The site on bacterial large ribosomal subunit protein uL29 posed a problem of mixed chemistry: its helical surface carried aromatic and aliphatic side chains right beside polar and charged ones. Covering nonpolar groups is generally favorable, but polar groups that lose their water need new partners.

The target sequence was: MYANEIREMTVEEIEQKLEEAHQELFNLRFQTSIGQLKDYSRVKVVRQDVARLKTVAREKGQKL

The starting design, an 83-residue minibinder, was: QSLAEAVMRQPGFSPENIAAGARRAIERVLAELDARGMSALIRRFVADFEHLRAAGKSPEEIGRIFVKLHREQAEDLDVPFDD

Predicted complex (target, then binder):
């Protein structure tokens, strides 16, 4: 997701996306820890999305 | 049973395997994950970790996995991980 796309979202939509991203990251990291996940590329993509979501939320006056 | 209590039942999370600072840091991360509605996901994770112990991983190995996983999650959550 690019920052300009996120800027069109409401803070509530950003919060929901952040919650989903944190759940996905937890799942991916757990699967890695038990040897079931070999592809780390998704972790990097989701972490980038988290950073962009936080940045836009802060621009809108919210720290998430 | 609280989320922290469920995690603390794991042998790898005992004081012998994880320093007190890391335990307190993990407790802060767990509180934040609970506040974000992730308690059910984490309880399933804890149950799966008990099966890992049965698969022959030592409590020390489990403890290192716990610390690494929660440190990485703390970074994304902006929760301090002072250990």

All structures here, and all verdicts on whether binding rose, fell or held, were computed rather than measured.

In the starting model, binder helices 3 and 4 lay against the target helix bearing H22, F26, R29 and F30, while binder D76 and D78 reached target R47 and K54. Each round applied script-chosen replacements to the current lead, meaning the best design up to that point.

Round 1 tried D48L in binder helix 3, where the aspartate rested against target F30. The variant ranked lower than the starting design. Leucine reached both target F26 and F30, but binder Q73 lost its packing against F26. Gaining a nonpolar contact in one place may have disturbed the fit in another.

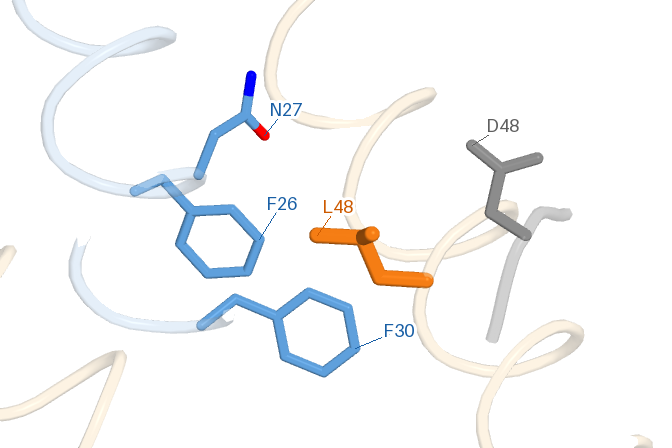
D48L near target F26, N27 and F30, with the old binder laid onto the new pose, the old side chain gray, the new one orange and target residues blue. Each close-up shows one of several predicted models, with close polar atoms joined by dashes; a bond that most other predictions lack is treated as absent in the text.

Round 2 made L52M, farther along helix 3, at a leucine that touched target I34. This was predicted to be deleterious. Methionine contacted target F30 instead, so giving up I34, with a more flexible side chain, was probably a poor trade in this design.

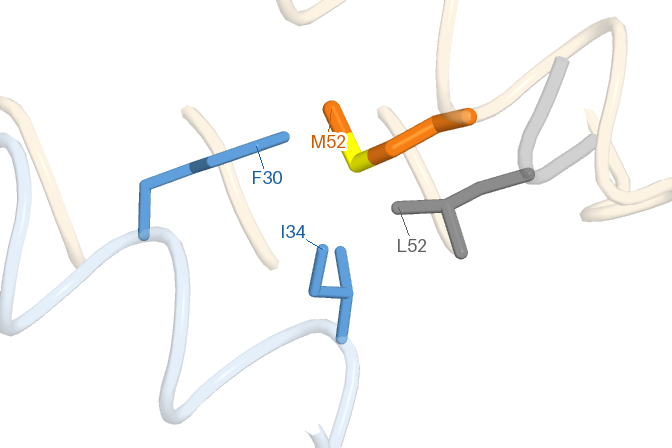
L52M with target F30 and I34.

Round 3 paired A22S, at a helix 2 position with no lasting target contact, with D48L at the aspartate beside target F30. The pair ranked lower, leaving the starting design as the current lead. Binder S22 stayed out of the interface and L48 again met target F26 and F30, so the serine apparently did not rescue the leucine.

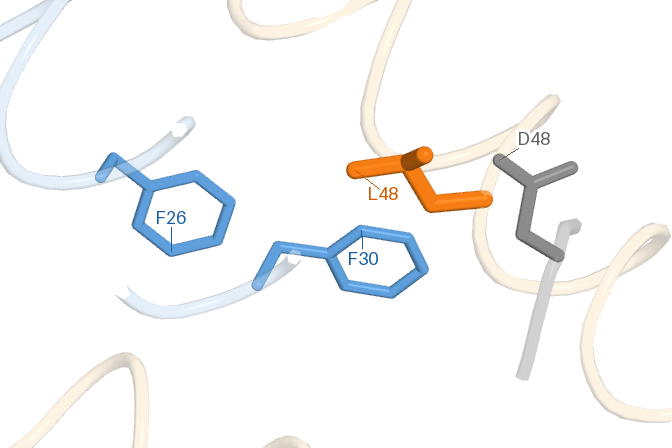
D48L with target F26 and F30.

Round 4 introduced H70F in helix 4, where the histidine had no regular partner on the target. The replacement was predicted to be beneficial, and this design became the current lead. The new phenylalanine lay against target F26, plausibly helping to bury that ring with a larger, less polar side chain.

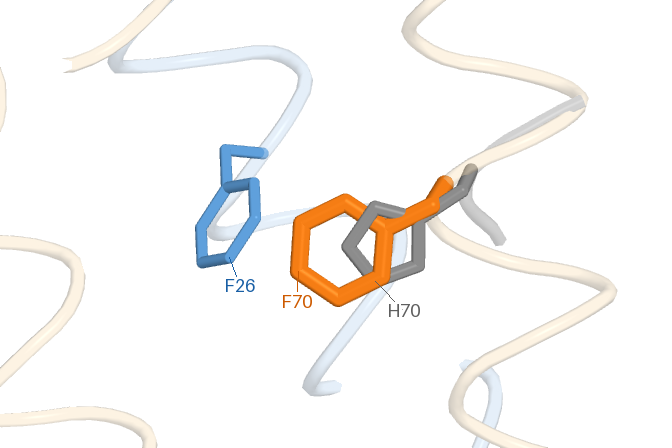
H70F with target F26.

Round 5 combined D48V with L69Y in helix 4. The aspartate had touched target F30, and the leucine had nestled among target F26, R29 and F30. The result ranked far lower. Valine reached both rings, but tyrosine left them for target R29 and S33. Binder residues 38 to 40 also picked up target E19, while binder R36, M38 and L41 lost contacts with target H22, Q23 and F26, respectively. Tyrosine may have been too bulky for the leucine's place, although neither replacement was tested alone.

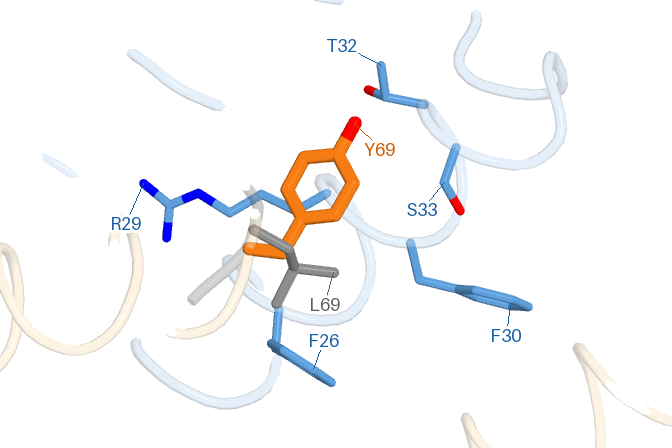
L69Y with target F26, R29, F30, T32 and S33.

In round 6, L41R replaced a helix 3 leucine that leaned on target Q23 and F26. It was predicted to be severely damaging. The complex could not be modelled reliably, so there were no new contacts to read. A likely difficulty was placing a long, charged side chain where leucine had been covered by the target.

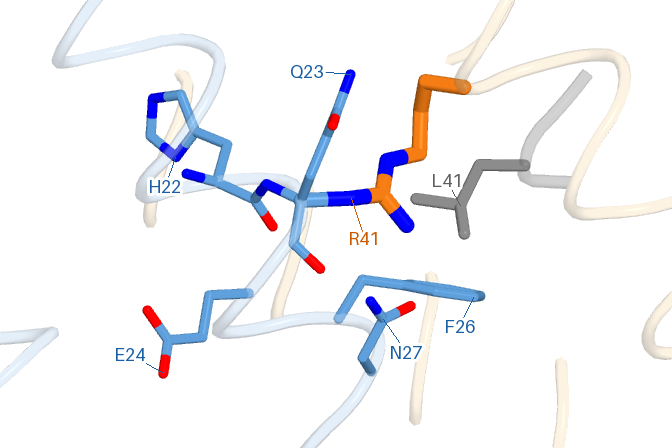
L41R with target H22, Q23, E24, F26 and N27.

Round 7 brought together F45I in helix 3 and Q73F and D76T in helix 4. Binder F45 had contacted target F26 and F30, while Q73 touched F26 and hydrogen-bonded to target R29 and the H22 backbone. Binder D76 had formed salt bridges with target R29 and R47, touched L25 and bonded through its backbone to K54. This design ranked far below the current lead. Isoleucine kept only F26, phenylalanine met H22 and F26 without hydrogen bonds, and threonine touched H22 and kept the K54 bond but neither salt bridge. Contacts shifted elsewhere too. Stripping the target arginines of these polar partners was a plausible cause, though no single replacement could be blamed.

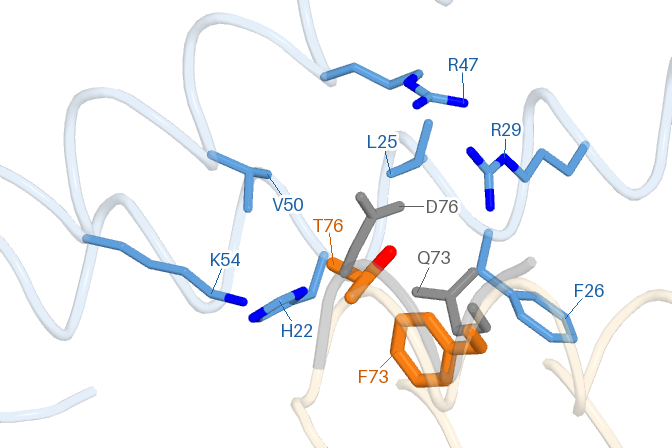
D76T and Q73F with target H22, L25, F26, R29, R47, V50 and K54.

Round 8 tested L69D at the leucine lying among target F26, R29 and F30. The prediction was strongly deleterious, and no dependable binding pose emerged. Aspartate might seem a natural partner for R29, but the cost of setting a charge against the aromatic rings, and losing leucine's packing, probably outweighed any attraction.

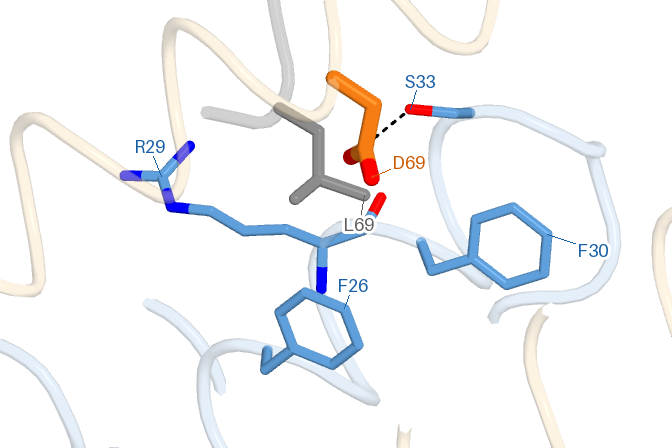
L69D with target F26, R29, F30 and S33.

Round 9 placed L77D at the end of helix 4, where leucine lay against target H22. The variant ranked much lower. Its placement on the target was uncertain, but a short, charged side chain would presumably cover the histidine ring less well than leucine had.

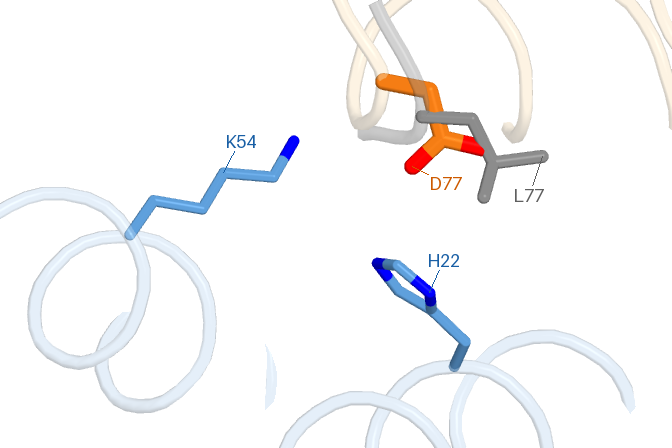
L77D with target H22 and K54.

Round 10 combined D48L, F49Y and Q73M. Binder D48 and F49 had both touched target F30 from helix 3, and Q73 had touched target F26 while bonding to R29 and the H22 backbone. Together they were predicted to be highly damaging. Leucine met F26 and F30, tyrosine held no consistent contact, and methionine retained only the F26 packing. Binder R36 also lost its bond to H22. Removing the glutamine amide was again a suspect, but its effect could not be separated from the others.

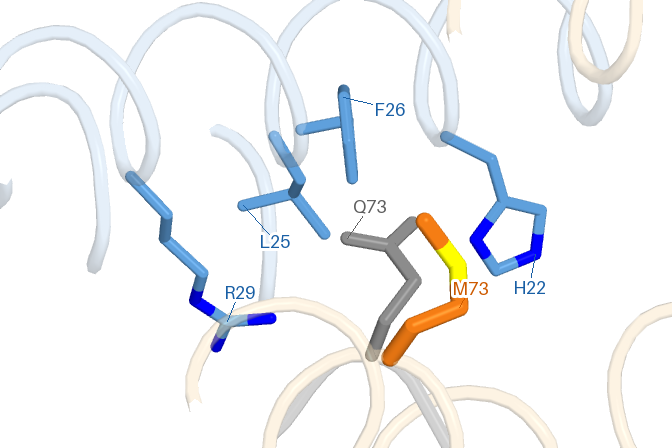
Q73M with target H22, L25, F26 and R29.

Round 11 paired R44K with D48L, both in helix 3. The arginine had no persistent target contact, and the aspartate touched target F30. The design ranked higher and became the current lead, carrying both replacements alongside H70F. Binder K44 lay against target Q23, and L48 spanned F26 and F30. Nearby, binder M38 moved from target H22 and Q23 to E19, the backbones of binder S39 and A40 hydrogen-bonded to E19, and R36 let go of H22.

Backbone NH groups at the start of a helix suit a carboxylate, so this reseating may have helped, although similar bonds had not saved round 5. Since D48L had ranked lower on its own, its value seemed to depend on context, perhaps on K44, F70 or both.

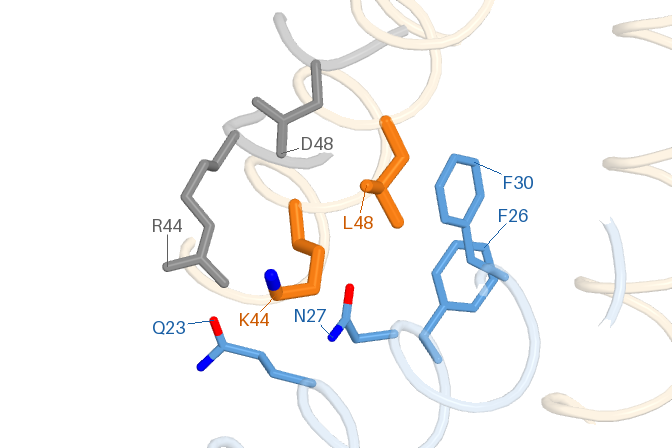
D48L and R44K with target Q23, F26, N27 and F30, the old binder laid onto the new pose.

Round 12 made M38K and D76E. The loop methionine had rested on target E19, while the aspartate had bridged target R29 and R47, touched L25 and made a backbone bond to K54. The pair ranked far lower and gave no trustworthy pose. Lysine may have packed less well than methionine, or glutamate's extra length may have misplaced the charge, but there were no reliable contacts to decide the matter.

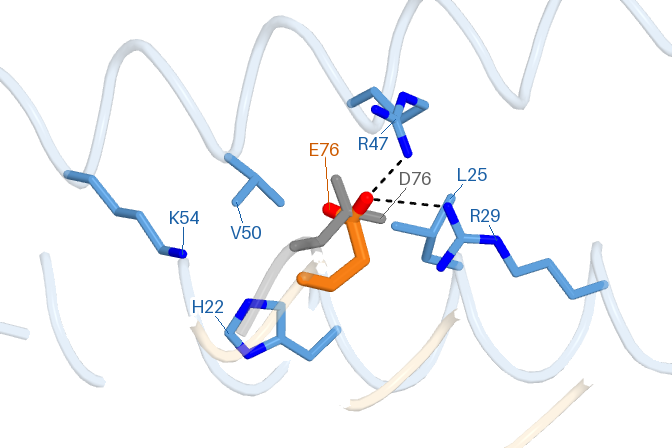
D76E with target H22, L25, R29, R47, V50 and K54.

Round 13 tried A22S and A35R, at helix 2 alanines that did not regularly meet the target. They were predicted to be neutral and were not kept. Neither new side chain engaged the target, consistent with the lack of effect.

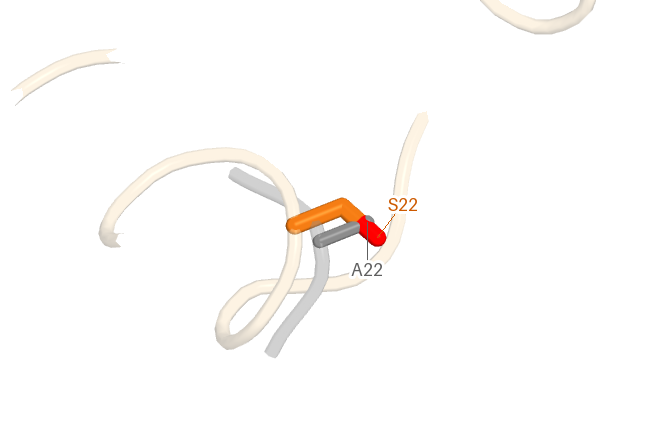
A22S, with no target residue close enough to draw.

Round 14 combined A25R in helix 2 with F49L in helix 3. Neither position held a stable target contact, since binder F49 no longer engaged F30 in the current lead. The replacements were predicted to be tolerated, with about the same rank, and the lead stayed as it was. Both new residues remained off the interface, which probably explained the tolerance.

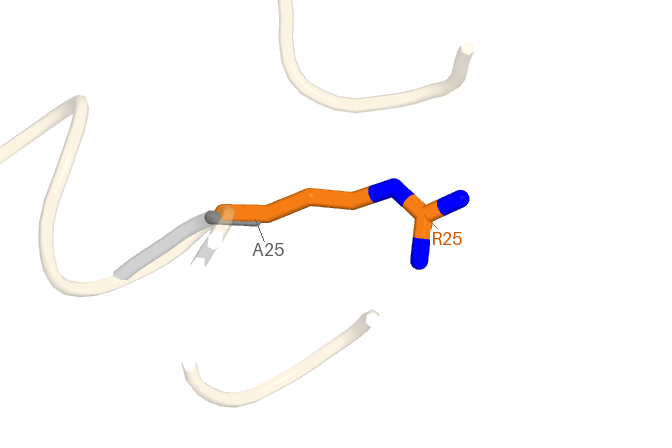
A25R, with no target residue near enough to show.

Round 15 examined A22S alone, again at an alanine without a target partner. It ranked about level with the current lead and was not adopted. Serine found no partner either, so its hydroxyl appeared to add little by itself.

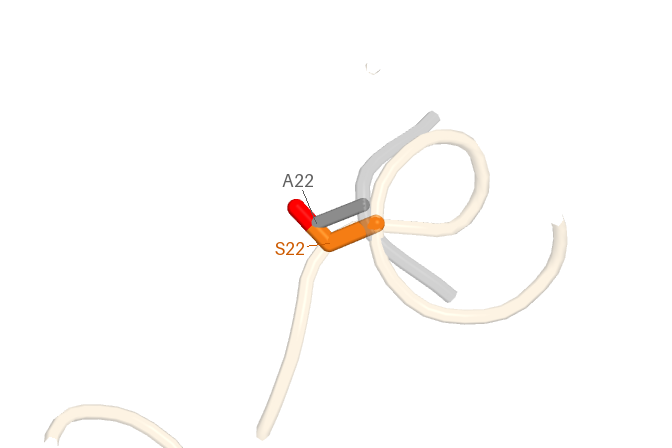
A22S, with no target residue within drawing range.

Round 16 joined G12S, in a binder loop, to A22S and F49L. None of the original residues was in sustained contact with the target. The combination was predicted to be advantageous, and all three passed into the current lead. The new residues also stayed off the target, so contacts did not explain the gain. Serine might have restrained the loop, or the binder's internal packing might have changed, but G12S was never tested alone.

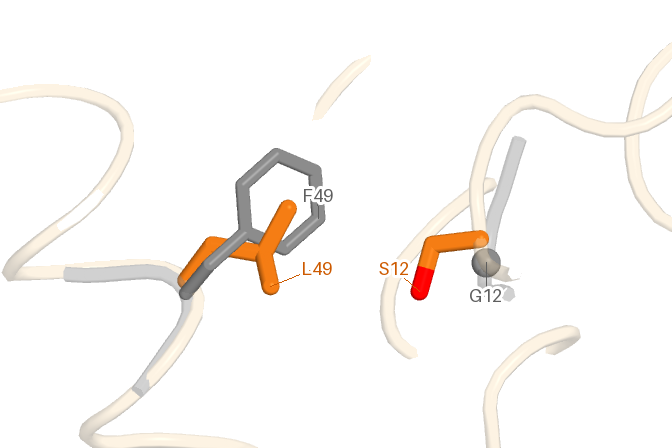
G12S and F49L, with no target residue close enough to appear.

Round 17 tested Q73Y. In the current lead, this glutamine hydrogen-bonded to the backbones of target H22 and F26 and the side chains of H22 and R29, besides lying against F26. The variant ranked far lower. Tyrosine kept the backbone bonds and touched R29, but lost the bonds to both side chains. Binder residues 39 to 41 also lost their backbone bonds to target E19, although new packing appeared around H22 and F26. The larger ring seemed to have shifted the binder out of its polar contacts.

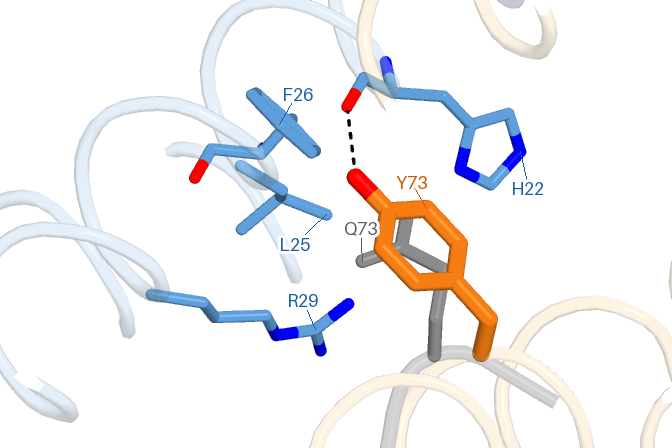
Q73Y with target H22, L25, F26 and R29.

Round 18 made Q73K at the same glutamine, with its bonds to target H22, F26 and R29. This was predicted to be strongly deleterious. Lysine kept the H22 bonds and F26 packing but put a positive charge close to R29, and binder D76 lost its L25 contact and R47 salt bridge. Repulsion in place of a hydrogen bond was the likely problem, since lysine can donate such bonds but cannot accept one from arginine.

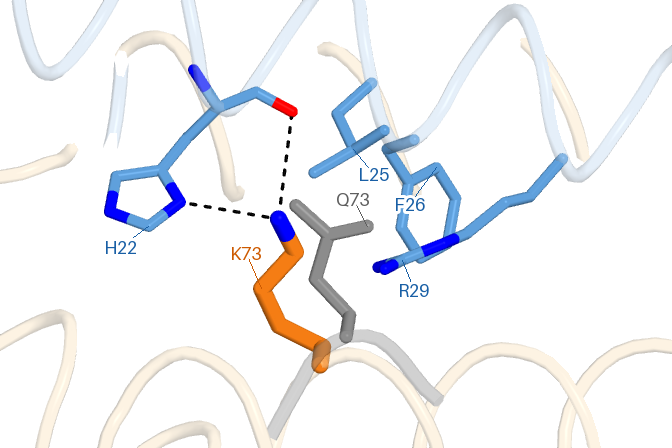
Q73K with target H22, L25, F26 and R29.

The best design overall came from round 16 and carried G12S, A22S, R44K, D48L, F49L and H70F. It ranked far higher than the start, and its interface was predicted with confidence.

Its sequence was: QSLAEAVMRQPSFSPENIAAGSRRAIERVLAELDARGMSALIRKFVALLEHLRAAGKSPEEIGRIFVKLFREQAEDLDVPFDD

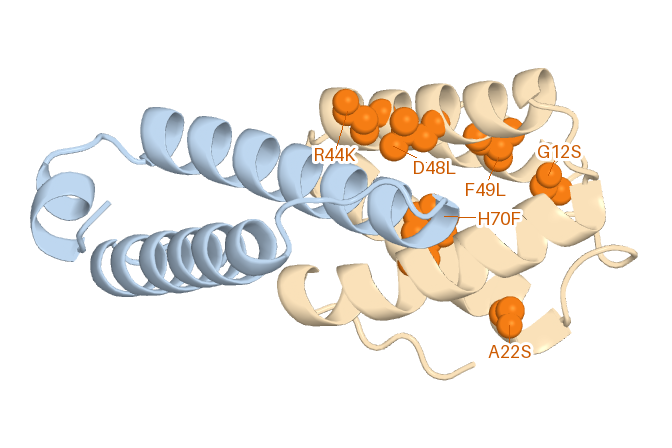
The whole final complex, with the target pale blue, the binder pale orange and side chains that differ from the start as orange spheres.

For this target, the predictions favored a nonpolar cover over F26 and F30, supplied by binder F45, L48, L52, F66 and L69, with H51 alongside. L48 was favored only together with K44 in a design carrying F70. F70 itself improved the ranking, although its F26 contact did not persist in the final model. Leucines at binder positions 41 and 77 covered target H22, while the backbone at the start of helix 3 held target E19.

Beside that cover, the predictions favored closely fitted polar partners: glutamine at binder position 73 to both donate and accept hydrogen bonds, aspartate at 76 for target R29 and R47, and D78, which was never varied, opposite target K54. They argued against the charged replacements tried at binder leucines 41, 69 and 77, and against every replacement of Q73 that was tried. Changes to D76 and a tyrosine at 69 also looked best avoided, though that evidence came only from combinations.